# Side-chain swaps in a nanobody against a Bacteroides Arm DNA-binding domain-containing protein

Target, an Arm DNA-binding domain-containing protein from Bacteroides: MSKVNFVLLRLKQKKQDMITSVKLMLNKSRILNNGSYPLVFQVIHNRRKKLLYTGYRVKEEVFDELEGKIMNGVSSTFTATEVVKMNRELRKMRNRIDTRIRQLER

Starting nanobody, numbered sequentially along the chain: QVQLQESGGGLVQPGGSLRLSCAASGSTFSDNSMGWYRQTPGNQRELVATISSDGTIEYADSLKGRFTISRENAENTVYLQMNSLKPEDTAIYYCKYFGFRRGIGPSIYWGQGTQVTVSS

A model of the two together, with the target as the first chain:
Amino acid sequence: MSKVNFVLLRLKQKKQDMITSVKLMLNKSRILNNGSYPLVFQVIHNRRKKLLYTGYRVKEEVFDELEGKIMNGVSSTFTATEVVKMNRELRKMRNRIDTRIRQLER
Amino acid sequence: QVQLQESGGGLVQPGGSLRLSCAASGSTFSDNSMGWYRQTPGNQRELVATISSDGTIEYADSLKGRFTISRENAENTVYLQMNSLKPEDTAIYYCKYFGFRRGIGPSIYWGQGTQVTVSS
Repeated sequence: MSKVNFVLLRLKQKKQDMITSVKLMLNKSRILNNGSYPLVFQVIHNRRKKLLYTGYRVKEEVFDELEGKIMNGVSSTFTATEVVKMNRELRKMRNRIDTRIRQLER
Repeated sequence: QVQLQESGGGLVQPGGSLRLSCAASGSTFSDNSMGWYRQTPGNQRELVATISSDGTIEYADSLKGRFTISRENAENTVYLQMNSLKPEDTAIYYCKYFGFRRGIGPSIYWGQGTQVTVSS
């Protein structure tokens, strides 16, 4: 009985210690030749930070930091259709990251 | 990488027509959009028309009815038919290629531009 209770308590503590956050953001330390910044997923896991590069590069004025998406209608470079496609692919990337995190927390 | 070959620009009288073409070659993307932007001195490039590999089309509102974009997917080639040309359409016209690939950000390529001049 005490072994089972100890194991259950350790599993609860392990889940709490595996606090993970994921945020899509501009990496503003890395400005590119055309004045754009890389879009990255910041993953924080057990107080360790990792940047996952999306391969997307956008200017600051077209990225909504609060909503974590590329805005329509503010860029001379992207059409409305292209913005929709970019945000859809970024959502797919986010979903894959979330799936991997859930797998690691099992 | 993608290379773009533009053609079809030139000098034309008001009311005339031109047909621009742009062919993409190299390491192209099956999921892409291609289109045309134009630029006058001192101004930003502005959208003219775009067409996606799935056939979705977008035009600048001011150009509807005069310009028609089409594409030949097997050749990675887009065409811009420009009718009823006006002096205000005088600009450098740039082909743009926007490539999509899972797991990698989009790739954006620009042509060198072709001059369209509408003048008496």

All structures and effects described here are computer predictions, and none has been confirmed by experiment.

Variant 1. Serine in place of Ile108, in the nanobody's CDR3, gave a much poorer predicted binder than the starting design. The isoleucine had rested against Phe78 in a target loop, and without it the model could not place the nanobody reliably. A small polar side chain probably covered that aromatic ring poorly.

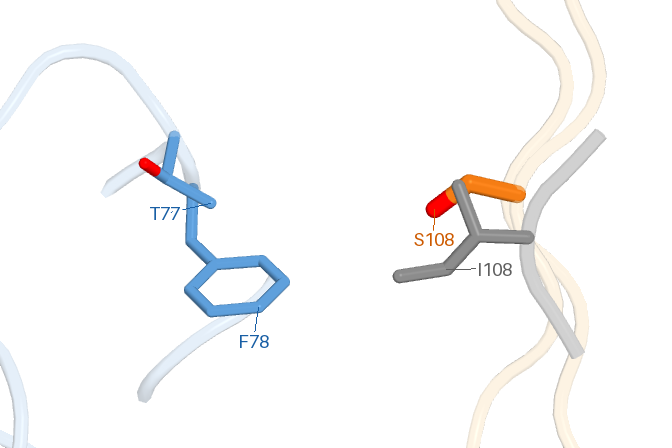
Serine in place of Ile108 near target Thr77 and Phe78, with the old side chain gray, the new one orange and target residues blue. In every panel, a dashed line is a polar contact in that particular model; the description keeps to bonds found in a majority of the models.

Variant 2. Alanine in place of Asn32 in CDR1, with leucine in place of Phe98 and serine in place of Arg102 in CDR3, was predicted to be strongly deleterious. No dependable binding mode emerged. Phe98 had packed against target Phe78, Glu82 and Met86, whereas Arg102 only grazed target Glu89 and Asn32 had no consistent partner. Phe98 had the most to lose, but this variant could not separate the swaps.

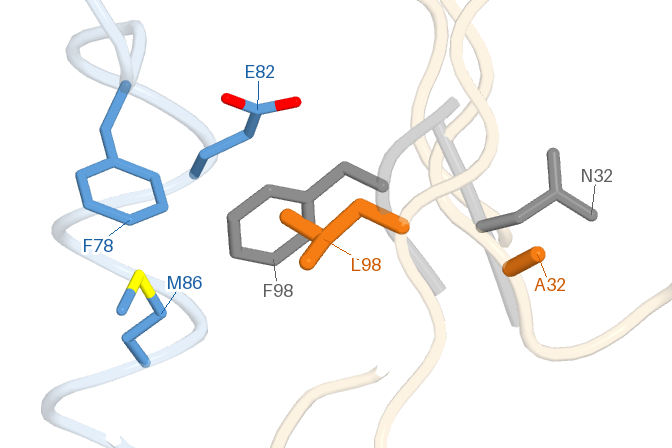
Leucine in place of Phe98 and alanine in place of Asn32, with target Phe78, Glu82 and Met86.

Variant 3. Asparagine in place of Ser52, in CDR2, was predicted to be neutral. The serine had only brushed Thr81 and Lys85 on the target helix, and the longer amide formed a hydrogen bond to Lys85. Such a bond may gain little over the bonds both groups can make with water. The starting design remained the best so far.

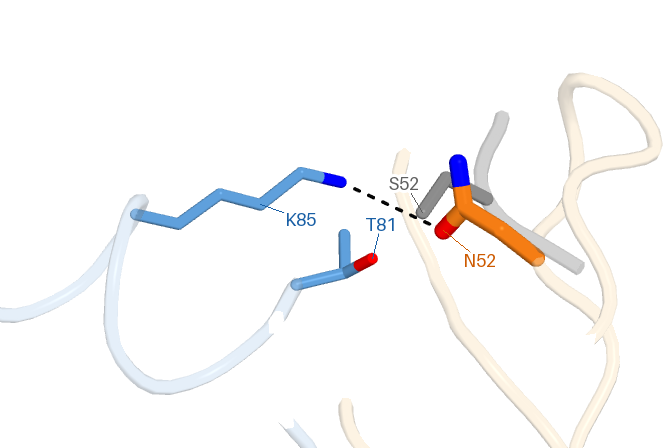
Asparagine in place of Ser52, with target Thr81 and Lys85.

Variant 4. With methionine in place of Glu58, also in CDR2, the nanobody ranked lower. The glutamate had hydrogen-bonded to the backbone of target Ala80 and Thr81 and to the Thr81 side chain. A carboxylate suits the first turn of a helix, where backbone NH groups lack partners. Methionine offered similar length without that chemistry, which may be why the modelled complex became uncertain.

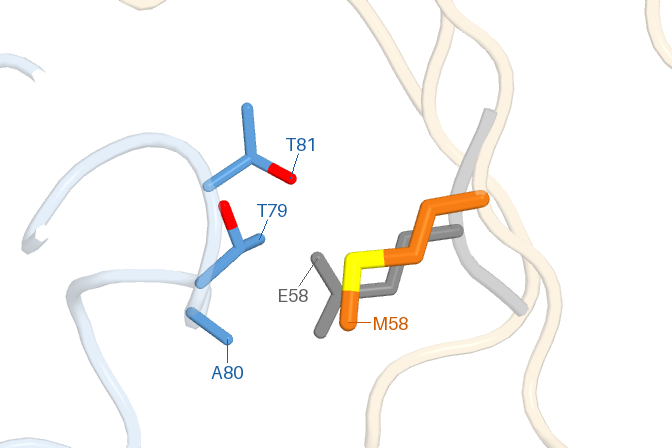
Methionine in place of Glu58, with target Thr79, Ala80 and Thr81.

Variant 5. The predicted effect of arginine in place of the nanobody's Phe100, in CDR3, was strongly negative. The phenylalanine had lain against target Lys85, whose long hydrocarbon stem can serve as a nonpolar surface. Arginine plausibly brought a positive charge too near the lysine's own, although the model gave no reliable arrangement in which to check this.

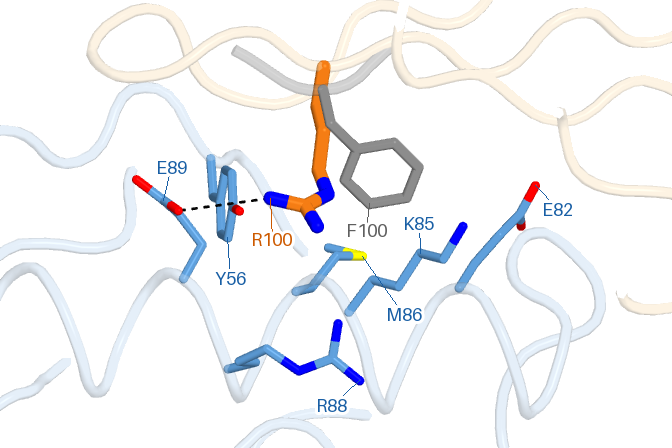
Arginine in place of Phe100, with target residues including Glu82, Lys85, Arg88 and Glu89.

Variant 6. Alanine in place of Ser52 was predicted to be tolerated, ranking about level with the starting design, which was retained. The serine's faint contact with target Thr81 and Lys85 disappeared. Since neither removing the hydroxyl nor adding a hydrogen bond through asparagine had mattered much, this CDR2 position appeared to contribute little.

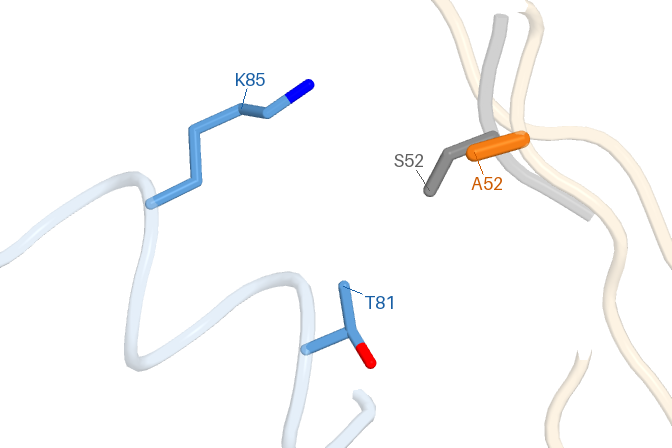
Alanine in place of Ser52, with target Thr81 and Lys85.

Variant 7. Glutamine in place of Asp31 in CDR1, serine in place of Glu58 and tyrosine in place of Gly103 in CDR3 together ranked far lower. Asp31 had formed a salt bridge with target Lys85, Glu58 had held the start of the target helix, and Gly103 had skimmed target Met93 and Arg96. The variant had no trustworthy placement. Losing either acid or crowding the loop could have been responsible.

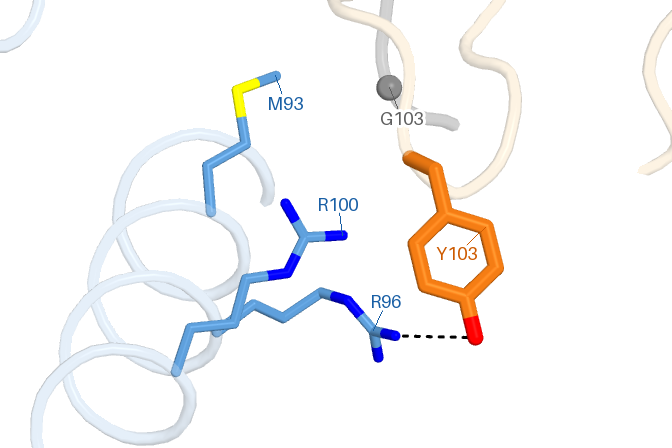
Tyrosine in place of Gly103, with target Met93, Arg96 and Arg100.

Variant 8. Leucine in place of Phe100 made a better predicted binder. Like the phenylalanine, it packed against target Lys85, so a change of partner did not explain the gain. A smaller, branched side chain may have fitted more comfortably against the helix while keeping the contact nonpolar. This variant became the best design so far, and Leu100 was carried forward.

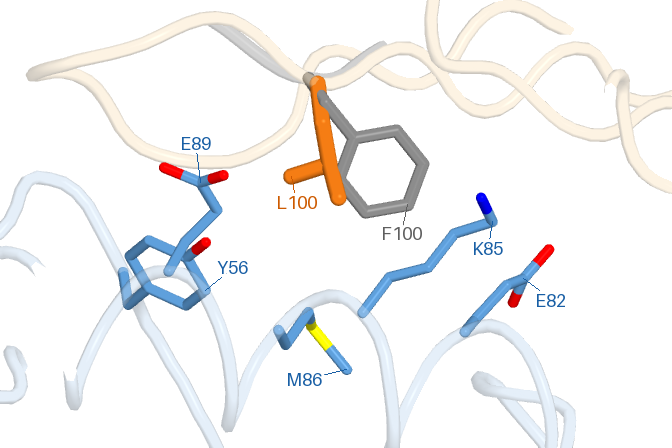
Leucine in place of Phe100, with target Tyr56, Glu82, Lys85, Met86 and Glu89.

Variant 9. Leucine in place of Gly105, in CDR3, was predicted to be severely damaging relative to the Leu100 design. The glycine had passed lightly over target Thr54, Gly55 and Tyr56, and after the swap the model no longer settled on a binding mode. There may have been no room for a side chain, or the loop may have needed a backbone shape that glycine adopts more easily.

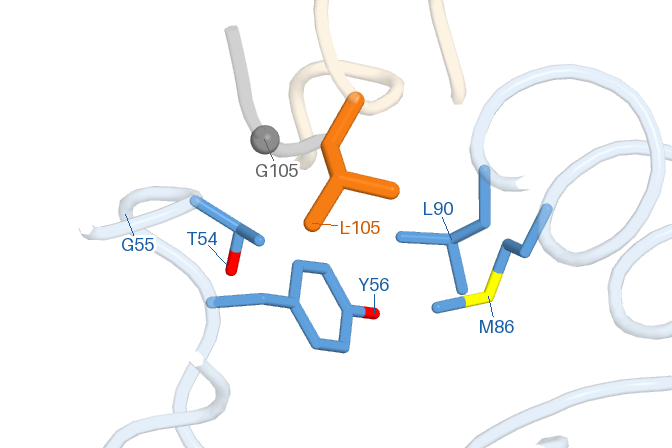
Leucine in place of Gly105, with target residues including Thr54, Gly55 and Tyr56.

Variant 10. Tyrosine in place of Leu100 ranked lower than the best design so far. It kept the packing against target Lys85 and added both packing and a hydrogen bond with target Glu89. Elsewhere, the nanobody's Tyr37, Glu58 and Gly103 gained contacts, and its Arg102 no longer sat near the like-charged target Arg96. These apparent gains did not explain the outcome, though it agreed with a preference for leucine over an aromatic ring here.

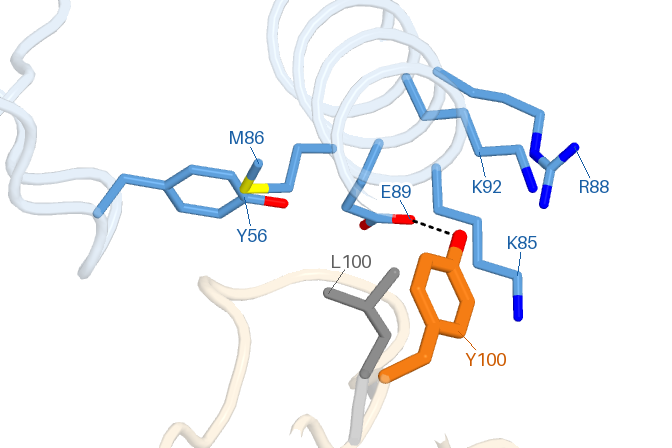
Tyrosine in place of Leu100, with target residues including Lys85, Arg88 and Glu89.

Variant 11. Arginine in place of Thr50, in CDR2, produced a far poorer predicted binder. In the best design so far, the threonine made only slight contact with target Thr79. With arginine, the position of the nanobody became uncertain, perhaps because a long, charged side chain could not be accommodated so close to the target loop.

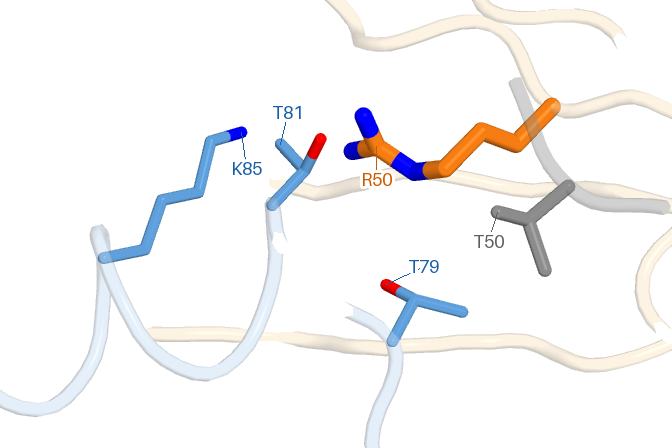
Arginine in place of Thr50, with target Thr79, Thr81 and Lys85.

Variant 12. Leucine in place of Phe98, this time alone, had a large negative predicted effect. The leucine still packed against target Phe78 and Glu82 but no longer reached Met86, and new packing between the nanobody's Ser33 and Glu82 did not compensate. The full ring seemed necessary to span the patch between target loop and helix. This swap may also have been enough to account for the drop in variant 2.

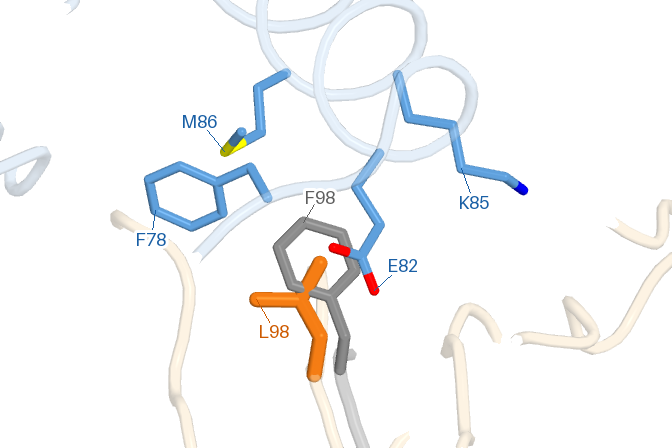
Leucine in place of Phe98, with target Phe78, Glu82, Lys85 and Met86.

Variant 13. Isoleucine in place of Thr56 in CDR2, with leucine in place of Ile104 and tyrosine in place of Pro106 in CDR3, was predicted to be beneficial. Ile56 packed against target Thr81 as the threonine had, and position 104 remained only loosely in touch. Tyr106 kept the proline's contacts with target Tyr56 and Met86, reached Phe78, and hydrogen-bonded to the backbone of Arg57 in the target strand. The nanobody's Leu100 also gained packing on target Tyr56, while its Leu47 lost packing on target Thr79. Tyr106 was a plausible source of the gain, but was not tested alone. All three swaps entered the best design so far.

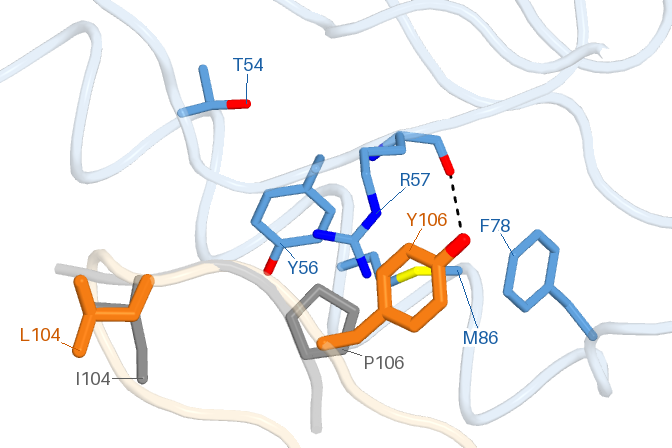
Tyrosine in place of Pro106 and leucine in place of Ile104, with target Thr54, Tyr56, Arg57, Phe78 and Met86.

Variant 14. Glycine in place of Leu104 ranked higher still. The leucine had merely grazed target Thr54, Gly55 and Met93, and the glycine did the same while also brushing Tyr56. The nanobody's Leu100 lost packing on target Glu89, as did its Ile108 on target Phe78, so the contacts offered no clear explanation. Removing a little-used side chain may have let CDR3 settle more easily. Gly104 was carried forward.

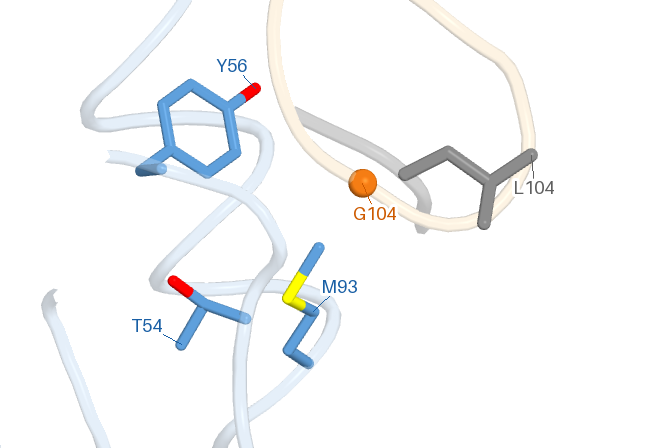
Glycine in place of Leu104, with target Thr54, Tyr56 and Met93.

Variant 15. Threonine in place of Ser33 in CDR1, phenylalanine in place of Leu100 and proline in place of Tyr106 were together predicted to be deleterious. Thr33 kept the hydrogen bond to target Glu82 and added packing there. Phe100 stayed on target Lys85 but exchanged Tyr56 for Glu82 and Met86. Pro106 lay against target Gly55 and Tyr56, without the tyrosine's contacts to Phe78, Met86 and the Arg57 backbone. New contacts from the nanobody's Tyr37, Glu58 and Gly103 did not make up the difference. Either return to a starting residue could have contributed.

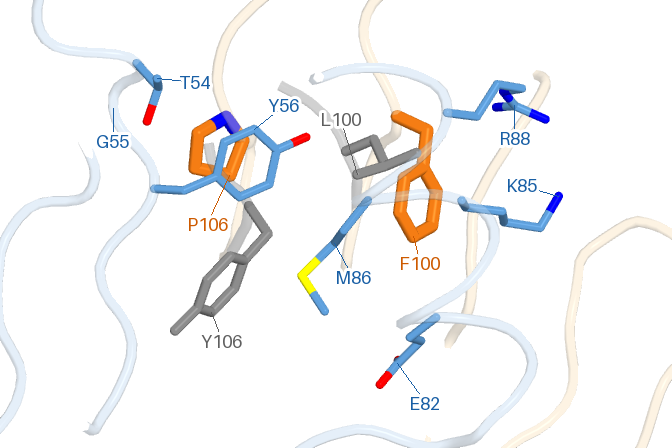
Proline in place of Tyr106 and phenylalanine in place of Leu100, with target residues including Gly55, Tyr56, Glu82, Lys85 and Met86.

Variant 16. Phenylalanine in place of Leu100, aspartate in place of Arg102 and leucine in place of Gly104 ranked far below the best design so far. Phe100 packed against target Lys85 and Met86 but left Tyr56, Leu104 only skimmed target Thr54 and Met93, and neither residue at position 102 had a consistent partner. The variant undid two individually favorable swaps, which probably mattered, though the effect of the charge reversal could not be separated from theirs.

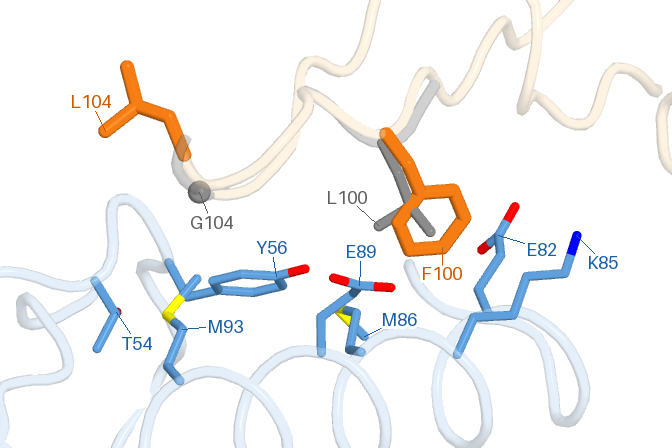
Phenylalanine in place of Leu100 and leucine in place of Gly104, with target residues including Thr54, Tyr56, Lys85, Met86 and Met93.

Variant 17. Serine in place of Glu58, on its own, was predicted to be highly damaging. The glutamate had hydrogen-bonded to target Thr79 and Thr81 and to the backbone of Ala80 and Thr81, while also packing on Ala80. The serine made no lasting contact. The nanobody's Tyr106 also lost its packing on target Met86, although its Gly105 gained a backbone hydrogen bond to target Thr54. Taken with the methionine result, this suggested that the site needed both reach and a strong hydrogen-bond acceptor.

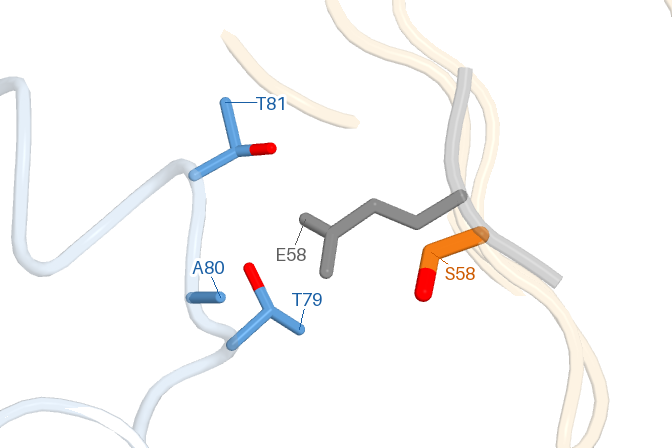
Serine in place of Glu58, with target Thr79, Ala80 and Thr81.

The best design overall was variant 14, which ranked far higher than the start and had a confidently predicted interface. It carried isoleucine in place of Thr56, leucine in place of Phe100, glycine in place of Ile104 and tyrosine in place of Pro106.

Its sequence: QVQLQESGGGLVQPGGSLRLSCAASGSTFSDNSMGWYRQTPGNQRELVATISSDGIIEYADSLKGRFTISRENAENTVYLQMNSLKPEDTAIYYCKYFGLRRGGGYSIYWGQGTQVTVSS

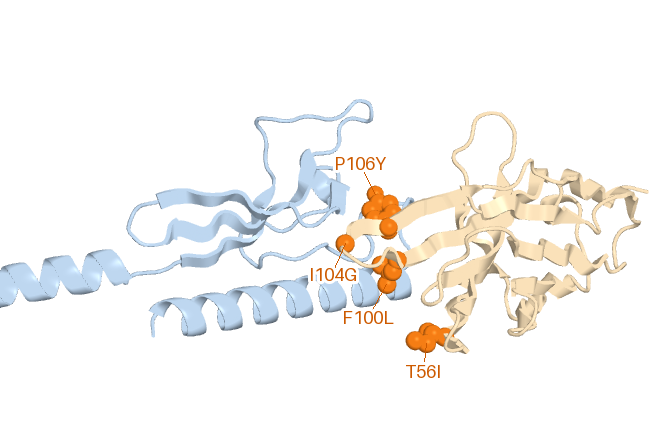
The whole final complex, with the target pale blue, the nanobody pale orange and the side chains that differ from the start as orange spheres.

The predictions favored a binder that covered the target's nonpolar patch of Tyr56, Phe78 and Met86 and anchored itself at the start of the neighboring helix. On the nanobody, that meant phenylalanine at 98 to span target Phe78, Glu82 and Met86, and glutamate at 58 to bond with target Thr79, Ala80 and Thr81. Leucine at 100, against target Lys85 and Tyr56, was preferred to aromatic or positively charged side chains. Tyrosine at 106 covered the patch and reached the target's Arg57 backbone, though it was only ever changed alongside other swaps. Glycine was favored at 104 and 105.

Polar contacts completed the modelled interface, although their individual worth was not isolated. The nanobody's Asp31 paired with target Lys85 and Arg88, its Asp54 with Lys85, and its Ser33 and Lys96 with Glu82. Position 52 accepted both alternatives tried.

The predictions argued against shrinking the nanobody's Phe98, replacing its Glu58, putting arginine at 50 or 100, adding bulk at 104 or 105, and putting serine at 108, even though Ile108 no longer packed on target Phe78 in the best design. An extra hydrogen bond was not enough to make a better predicted binder, and swaps at lightly touching positions could still carry a large predicted cost.